The target is a DUF1318 domain-containing protein from the bacterium Hellea balneolensis, or possibly one domain of it. Its binding site is a mostly helical surface that mixes nonpolar side chains with charged ones, chiefly lysine and arginine.

Target sequence: MVFGAVPLQYVVGKSAYAQTMTAKQIVDAAKAQGLVGETIAGYLAVVNGSASAEIQAAVNEINIRRKSVYTKMAREQGVQVAEAARVVGEKLIAKAKPGEKVMLENGVWTTKS

The starting design, a 79-residue minibinder: SSLYDEVRDLAASVSDGDEDAEIVIAKFLRLIKRIRDAAAEAEDEEERERLRALIDQLLDMLIDFVDDQQDEEQAKKQQ

A model of the two together, with the target as the first chain:
Amino acid sequence: MVFGAVPLQYVVGKSAYAQTMTAKQIVDAAKAQGLVGETIAGYLAVVNGSASAEIQAAVNEINIRRKSVYTKMAREQGVQVAEAARVVGEKLIAKAKPGEKVMLENGVWTTKS
Amino acid sequence: SSLYDEVRDLAASVSDGDEDAEIVIAKFLRLIKRIRDAAAEAEDEEERERLRALIDQLLDMLIDFVDDQQDEEQAKKQQ
Repeated sequence: MVFGAVPLQYVVGKSAYAQTMTAKQIVDAAKAQGLVGETIAGYLAVVNGSASAEIQAAVNEINIRRKSVYTKMAREQGVQVAEAARVVGEKLIAKAKPGEKVMLENGVWTTKS
Repeated sequence: SSLYDEVRDLAASVSDGDEDAEIVIAKFLRLIKRIRDAAAEAEDEEERERLRALIDQLLDMLIDFVDDQQDEEQAKKQQ
């Protein structure tokens, strides 16, 4: 029970202020370590399915933001959301830095050269 | 004002960081649509190519902006 609605919920909030990296900062660091990568579908994915809860949360947060934008783009252009997302996925894979992981059409993680 | 001036002004607005994210995203999408419409009306291929390159640039900026948003909890904690 969280007495004073306070102890755990309140403390977690304060700690987040003190130590917070943005979701993008977390993902950028994870990409540099080969833990997260861009996919052709336009969304981030965890490489080989294993990452800290912090990294997973950051990936989920960015993917939620992207999906909202892809939905708006798709509606405006009269295409499916997946089609709009794929256009972005192709760009982001092309822009990925050497050494970063990307997932291509075949579902296989490839290291950018 | 020109479409290029509007792109520059939007880029400055993004760098400043004072506007609500949904407002910024809407500005990106409206500007992209306007440039797409202008490209459809362009009379020469070089102008169409320039306008399409501008759309590509705006899309890059939009996704960078979207990825770099703070979540609602972080934004509240920084107020």

All structures and binding effects described here come from computer prediction, not from experiments. Each design makes replacements in the reference, the best binder so far, and is compared with it.

What follows from Leu59Tyr, in the binder's third helix, where leucine rests against the target's Met73, Val88 and Lys91? The design ranks worse. Tyrosine touches the target's Met73 and Val87 and hydrogen-bonds to Gln77, but leaves Val88 and Lys91, and binder Asp56 loses its salt bridge to Lys91. The larger ring may fit awkwardly in these surroundings.

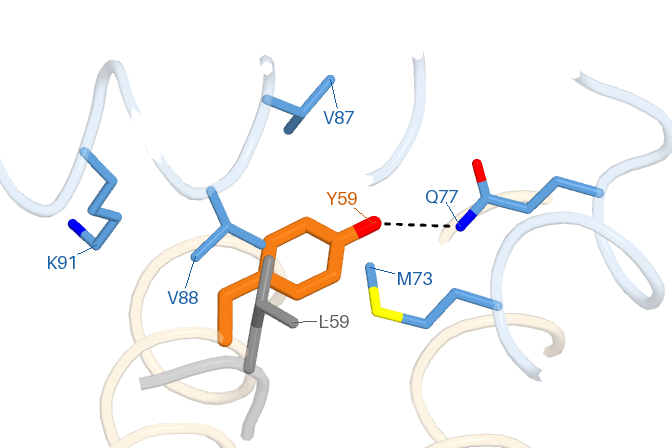
Leu59Tyr with target Met73, Gln77, Val87, Val88 and Lys91, showing the old side chain in gray, the new one in orange and target residues in blue. These views use one predicted model apiece and draw its polar contacts as dashes; some don't hold up in repeat predictions, and the text doesn't count them.

Does Lys77Arg matter, in a fourth-helix position with no lasting target contact? The ranking is essentially unchanged. Arginine makes no steady contact either, so the replacement probably lies outside the interface.

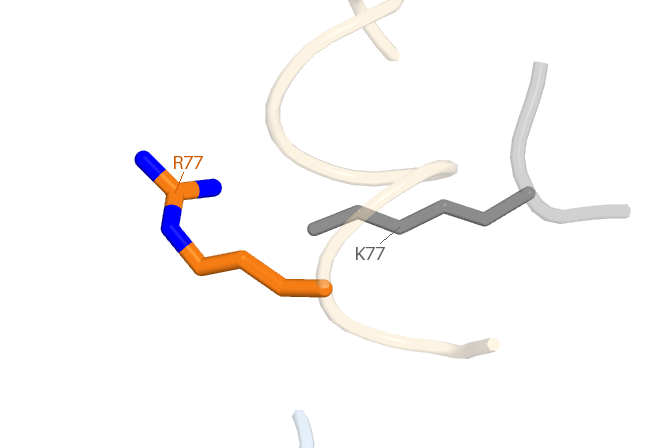
Lys77Arg, with the old binder overlaid on the new pose and no target residue near enough to draw.

How does Val66Glu fare, given that this third-helix valine lies against the target's Arg65, Arg66 and Val69? The modelled interface deteriorates sharply. Glutamate forms a salt bridge with target Arg65 and still touches Val69, but binder Asp67 loses Ile62 and Arg66, and binder Asp68 loses Lys24. Even beside arginines, this position seems to need compact nonpolar packing more than an opposite charge.

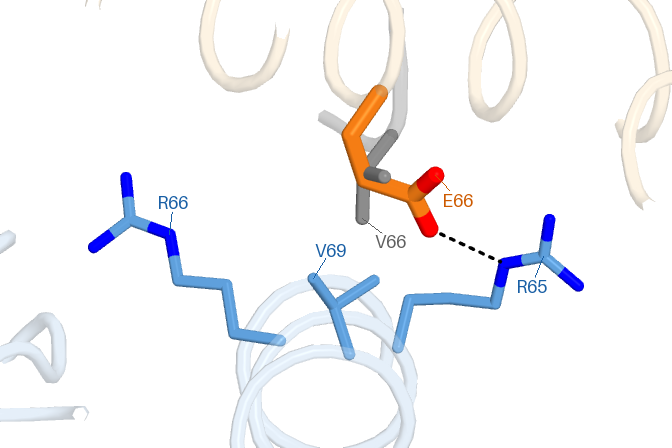
Val66Glu with target Arg65, Arg66 and Val69.

What about Ile63Met/Asp67Glu, also in the third helix? Isoleucine packs against the target's Val88 and Leu92, while aspartate touches Ile62 and pairs with Arg66. The result is a predicted loss. Methionine contacts the target's Arg66, Tyr70 and Val88 but misses Leu92. Glutamate keeps the old contacts, adding target Lys24 and a backbone hydrogen bond to Arg65. Longer side chains may disturb the fit, though this design cannot say which is responsible.

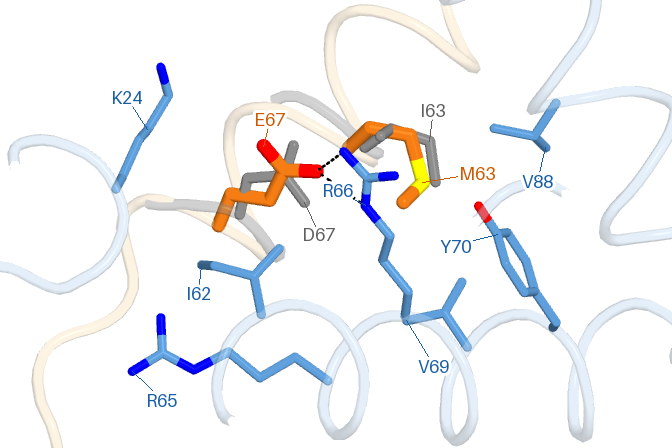
Ile63Met/Asp67Glu with target Lys24, Ile62, Arg65, Arg66, Val69, Tyr70 and Val88.

Where does Leu62Pro lead, when the third-helix leucine sits against target Val69? It ranks far worse, and no reliable bound arrangement emerges. Proline lacks the backbone hydrogen needed for helical bonding, so it probably distorts the helix carrying most of the interface.

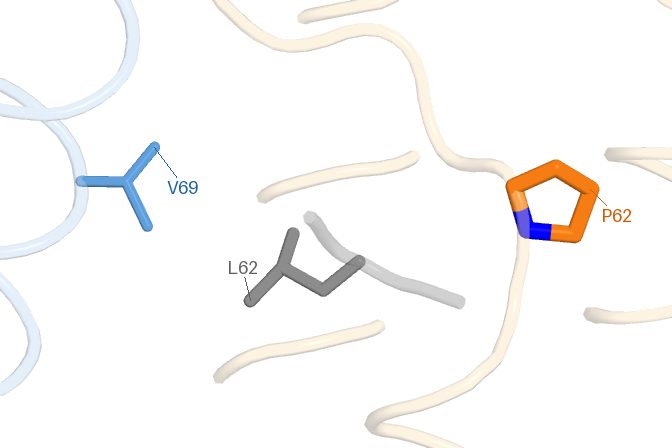
Leu62Pro overlaid on the earlier design's pose, with target Val69.

What does Asp56Glu/Lys77Met do, where the third-helix aspartate pairs with target Lys91 and the lysine has no steady partner? The modelled interface holds level. Glutamate preserves the salt bridge and methionine stays clear of the target, suggesting that either acid can serve at binder position 56.

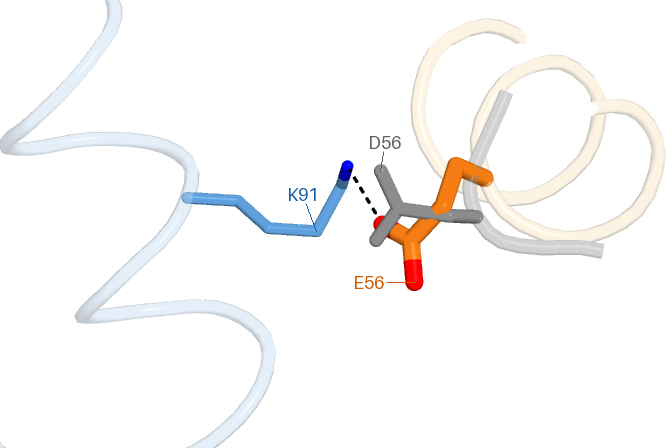
Asp56Glu with target Lys91.

How about Asp60Leu, at a third-helix aspartate that forms salt bridges with the target's Lys91 and Lys95? This is predicted to boost binding, and the design becomes the reference. Leucine packs against both target lysines and Leu92. Binder Ile63 also gains Tyr70, and binder Asp64 pairs with Lys24. Lysine has a long hydrocarbon stem, and covering these stems along with a leucine is plausibly worth more than exposed salt bridges.

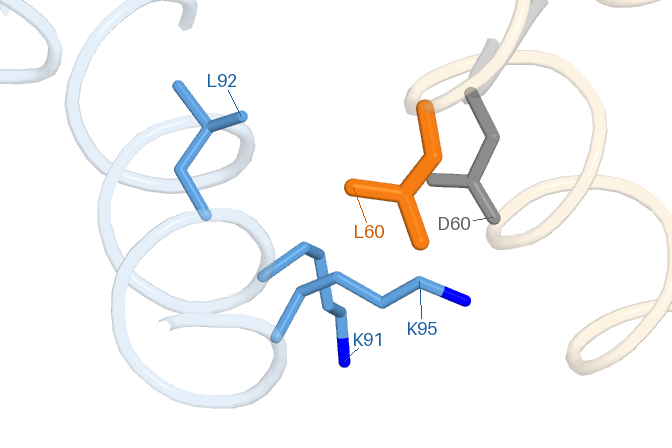
Asp60Leu with target Lys91, Leu92 and Lys95.

What comes of Tyr4Phe/Leu29Val? The first-helix tyrosine has no steady target contact, while the second-helix leucine touches the target's Lys72 and Met73. There is no clear predicted gain or loss. Phenylalanine remains out of contact, and valine keeps both partners and adds target Glu76, while binder Arg36 loses a salt bridge to Glu76. The smaller side chain appears sufficient.

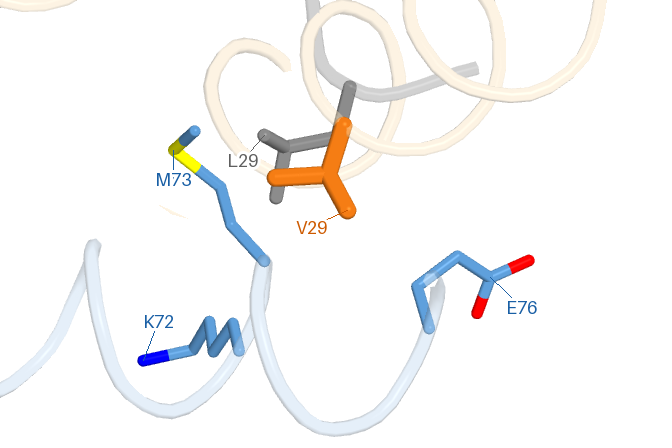
Leu29Val with target Lys72, Met73 and Glu76.

What happens with Asp56Trp, now that the aspartate both packs against target Lys91 and pairs with its charge? The modelled interface deteriorates. Tryptophan keeps only the packing, and binder Leu60 loses target Leu92. A bulky ring with no polar bond to the lysine may unsettle the neighbouring contacts.

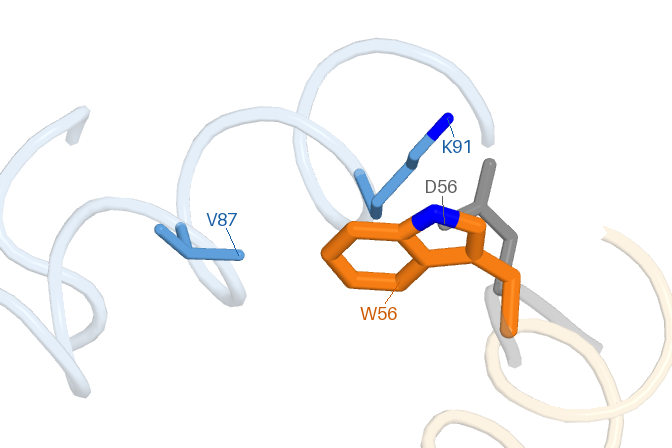
Asp56Trp with target Val87 and Lys91.

Does Asp68Ser, at the end of the third helix where aspartate touches target Lys24, make a difference? The design ranks about the same. Serine only grazes the target's Lys24 and Arg65, so the original contact probably contributes little.

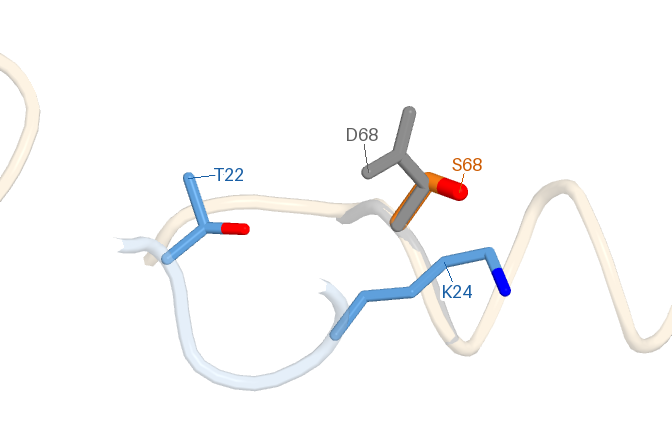
Asp68Ser with target Thr22 and Lys24.

How does Val24Ile/Ile63Met compare? The binder's second-helix valine has no regular partner, while Ile63 now meets the target's Arg66, Tyr70, Val88 and Leu92. Predicted binding hardly moves. The new isoleucine stays off the interface, and methionine keeps every partner except Leu92. This casts suspicion on Asp67Glu for the earlier loss, although the reference has since changed.

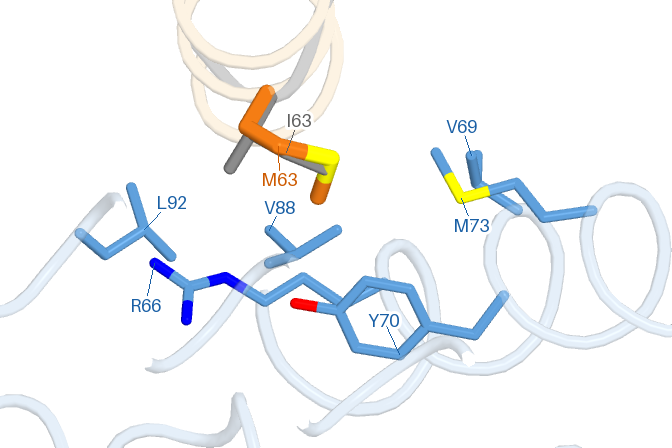
Ile63Met with target Arg66, Val69, Tyr70, Met73, Val88 and Leu92.

What is the effect of Leu29Val/Arg36Ile, both in the second helix? Leucine contacts the target's Lys72 and Met73, and arginine pairs with Glu76 and rests on Gln77. The modelled interface improves, and both replacements join Asp60Leu in the new reference. Valine again adds target Glu76, while isoleucine keeps Gln77 without the salt bridge. Binder Lys33 gains Gln77, and binder Leu62 gains Met73. Shorter side chains may let the helix settle more snugly. Leu29Val made no difference alongside Tyr4Phe, which points to Arg36Ile or the combination, but Arg36Ile is never tested alone.

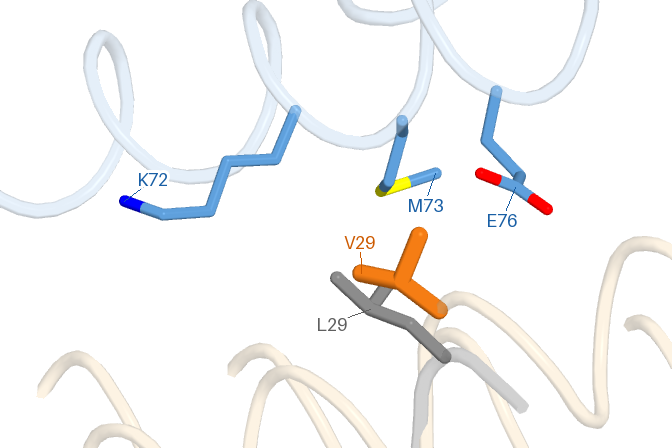
Leu29Val with target Lys72, Met73 and Glu76.

What about Gln69Gly, in the binder loop after the third helix, where glutamine has a backbone hydrogen bond with target Arg65? The ranking stays much the same. Glycine has no lasting contact, so this peripheral bond seems dispensable.

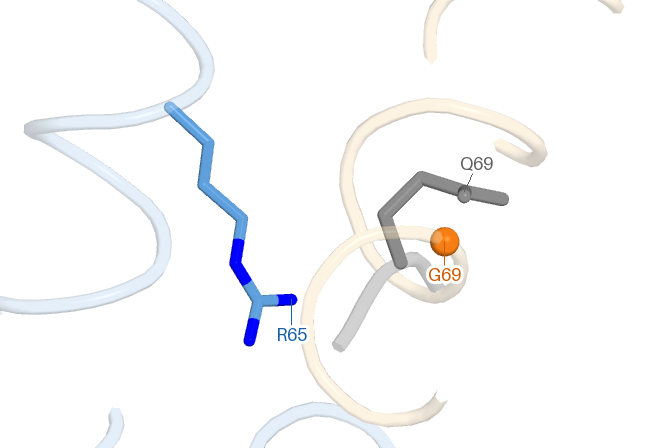
Gln69Gly with target Arg65.

How does Asp5Glu/Leu59Tyr turn out, with the first-helix aspartate off the interface and the leucine now touching only target Met73? It ranks level with the reference. Glutamate finds no partner. Tyrosine contacts the target's Met73, Val87 and Val88 and hydrogen-bonds to Gln77, while binder Leu62 loses Met73. Unlike before, Asp56 keeps its salt bridge, so the ring's effect may depend on its neighbours.

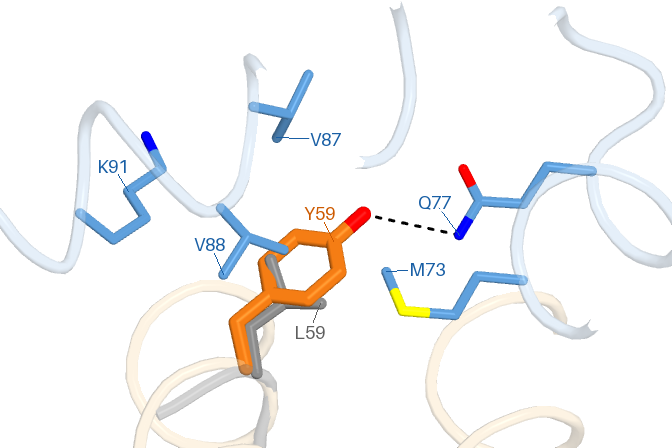
Leu59Tyr with target Met73, Gln77, Val87, Val88 and Lys91.

And Ile35Thr/Leu59Tyr, which changes that same leucine and a second-helix isoleucine lacking steady target contact? Little change in binding is predicted. Threonine stays out of contact. Tyrosine reaches the target's Met73, Val87, Val88 and Lys91 and bonds to Gln77, but binder Leu60 loses Leu92. What the ring adds may be offset by the packing it displaces.

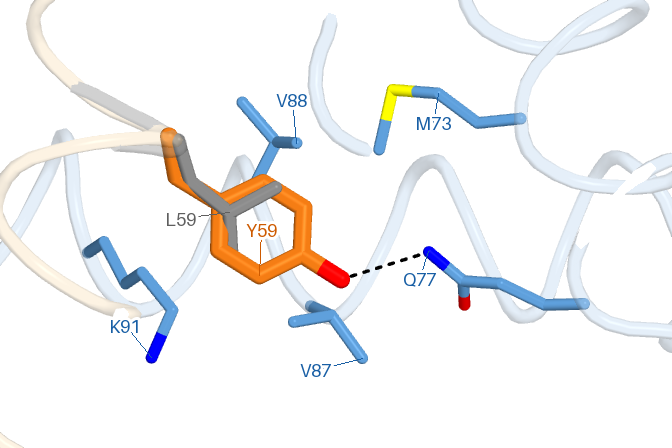
Leu59Tyr with target Met73, Gln77, Val87, Val88 and Lys91.

What results from Asp67Trp, where aspartate touches target Ile62, has a backbone hydrogen bond with Arg65 and pairs with Arg66? The predicted loss is large. Tryptophan packs against the target's Lys24 and Ile62 but makes neither polar bond. Farther off, binder Ile25, Leu60 and Ile63 lose Val69, Leu92 and Tyr70, respectively. Since the design with glutamate here also ranks worse despite keeping the charge, short length probably matters as well as acidity.

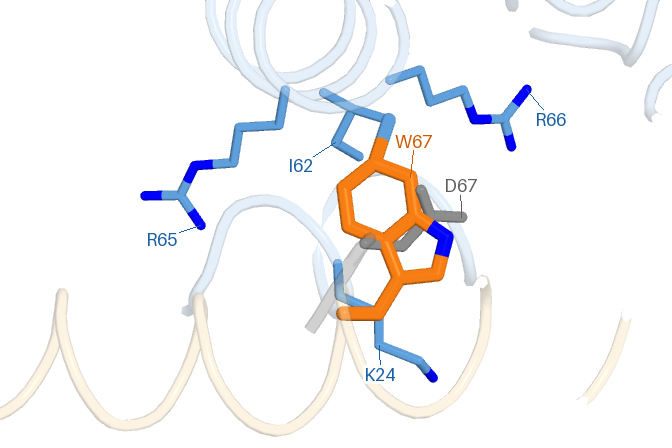
Asp67Trp with target Lys24, Ile62, Arg65 and Arg66.

What does Asp56Ser/Asp68Ser bring, when the first aspartate packs and pairs with target Lys91 and the second touches Lys24? The modelled interface is about as good as before. Binder Ser56 packs against Lys91 and hydrogen-bonds to it, while Ser68 again only brushes the target's Lys24 and Arg65. A polar partner for Lys91 seems enough, even without a charge.

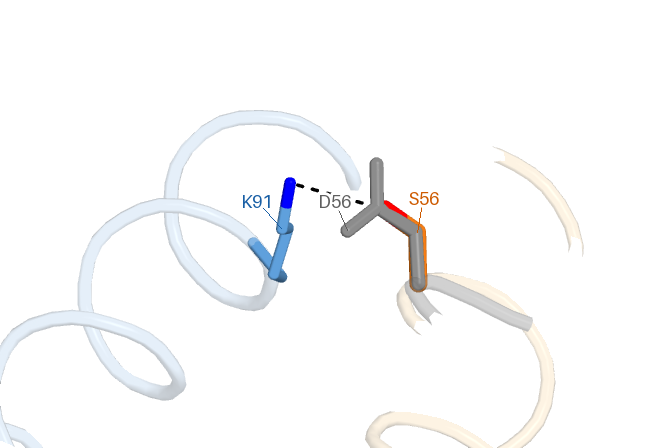
Asp56Ser with target Lys91.

The best design overall carries Leu29Val/Arg36Ile/Asp60Leu. It ranks better than the start, and its interface is predicted with confidence.

Its sequence: SSLYDEVRDLAASVSDGDEDAEIVIAKFVRLIKRIIDAAAEAEDEEERERLRALIDQLLLMLIDFVDDQQDEEQAKKQQ

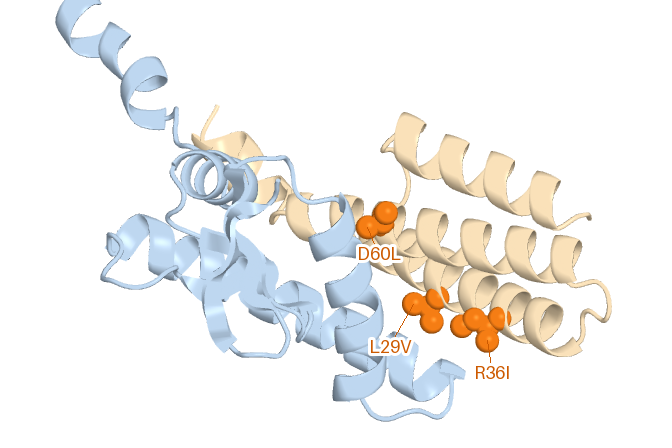
The final complex, with the target pale blue, the binder pale orange and side chains that differ from the start as orange spheres.

The predictions favor a nonpolar face on the binder's third helix. Leucine at 60 covers the target's Lys91, Leu92 and Lys95. Leu59 and Leu62 meet target Met73, isoleucine or methionine at 63 meets Tyr70 and Val88, and a compact Val66 lies against Arg65 and Val69. On the second helix, Ile25 touches target Val69, and the favored pair Val29 and Ile36 lies along the stretch from Lys72 to Gln77.

At the ends of this face, the models prefer polar residues: aspartate at binder position 67 for target Arg66, and aspartate, glutamate or serine at 56 for Lys91. Binder positions 68 and 69 tolerate smaller residues. The predictions argue against proline at 62, glutamate at 66 and tryptophan at 56 or 67, and show no advantage for tyrosine at 59 or probably for glutamate at 67.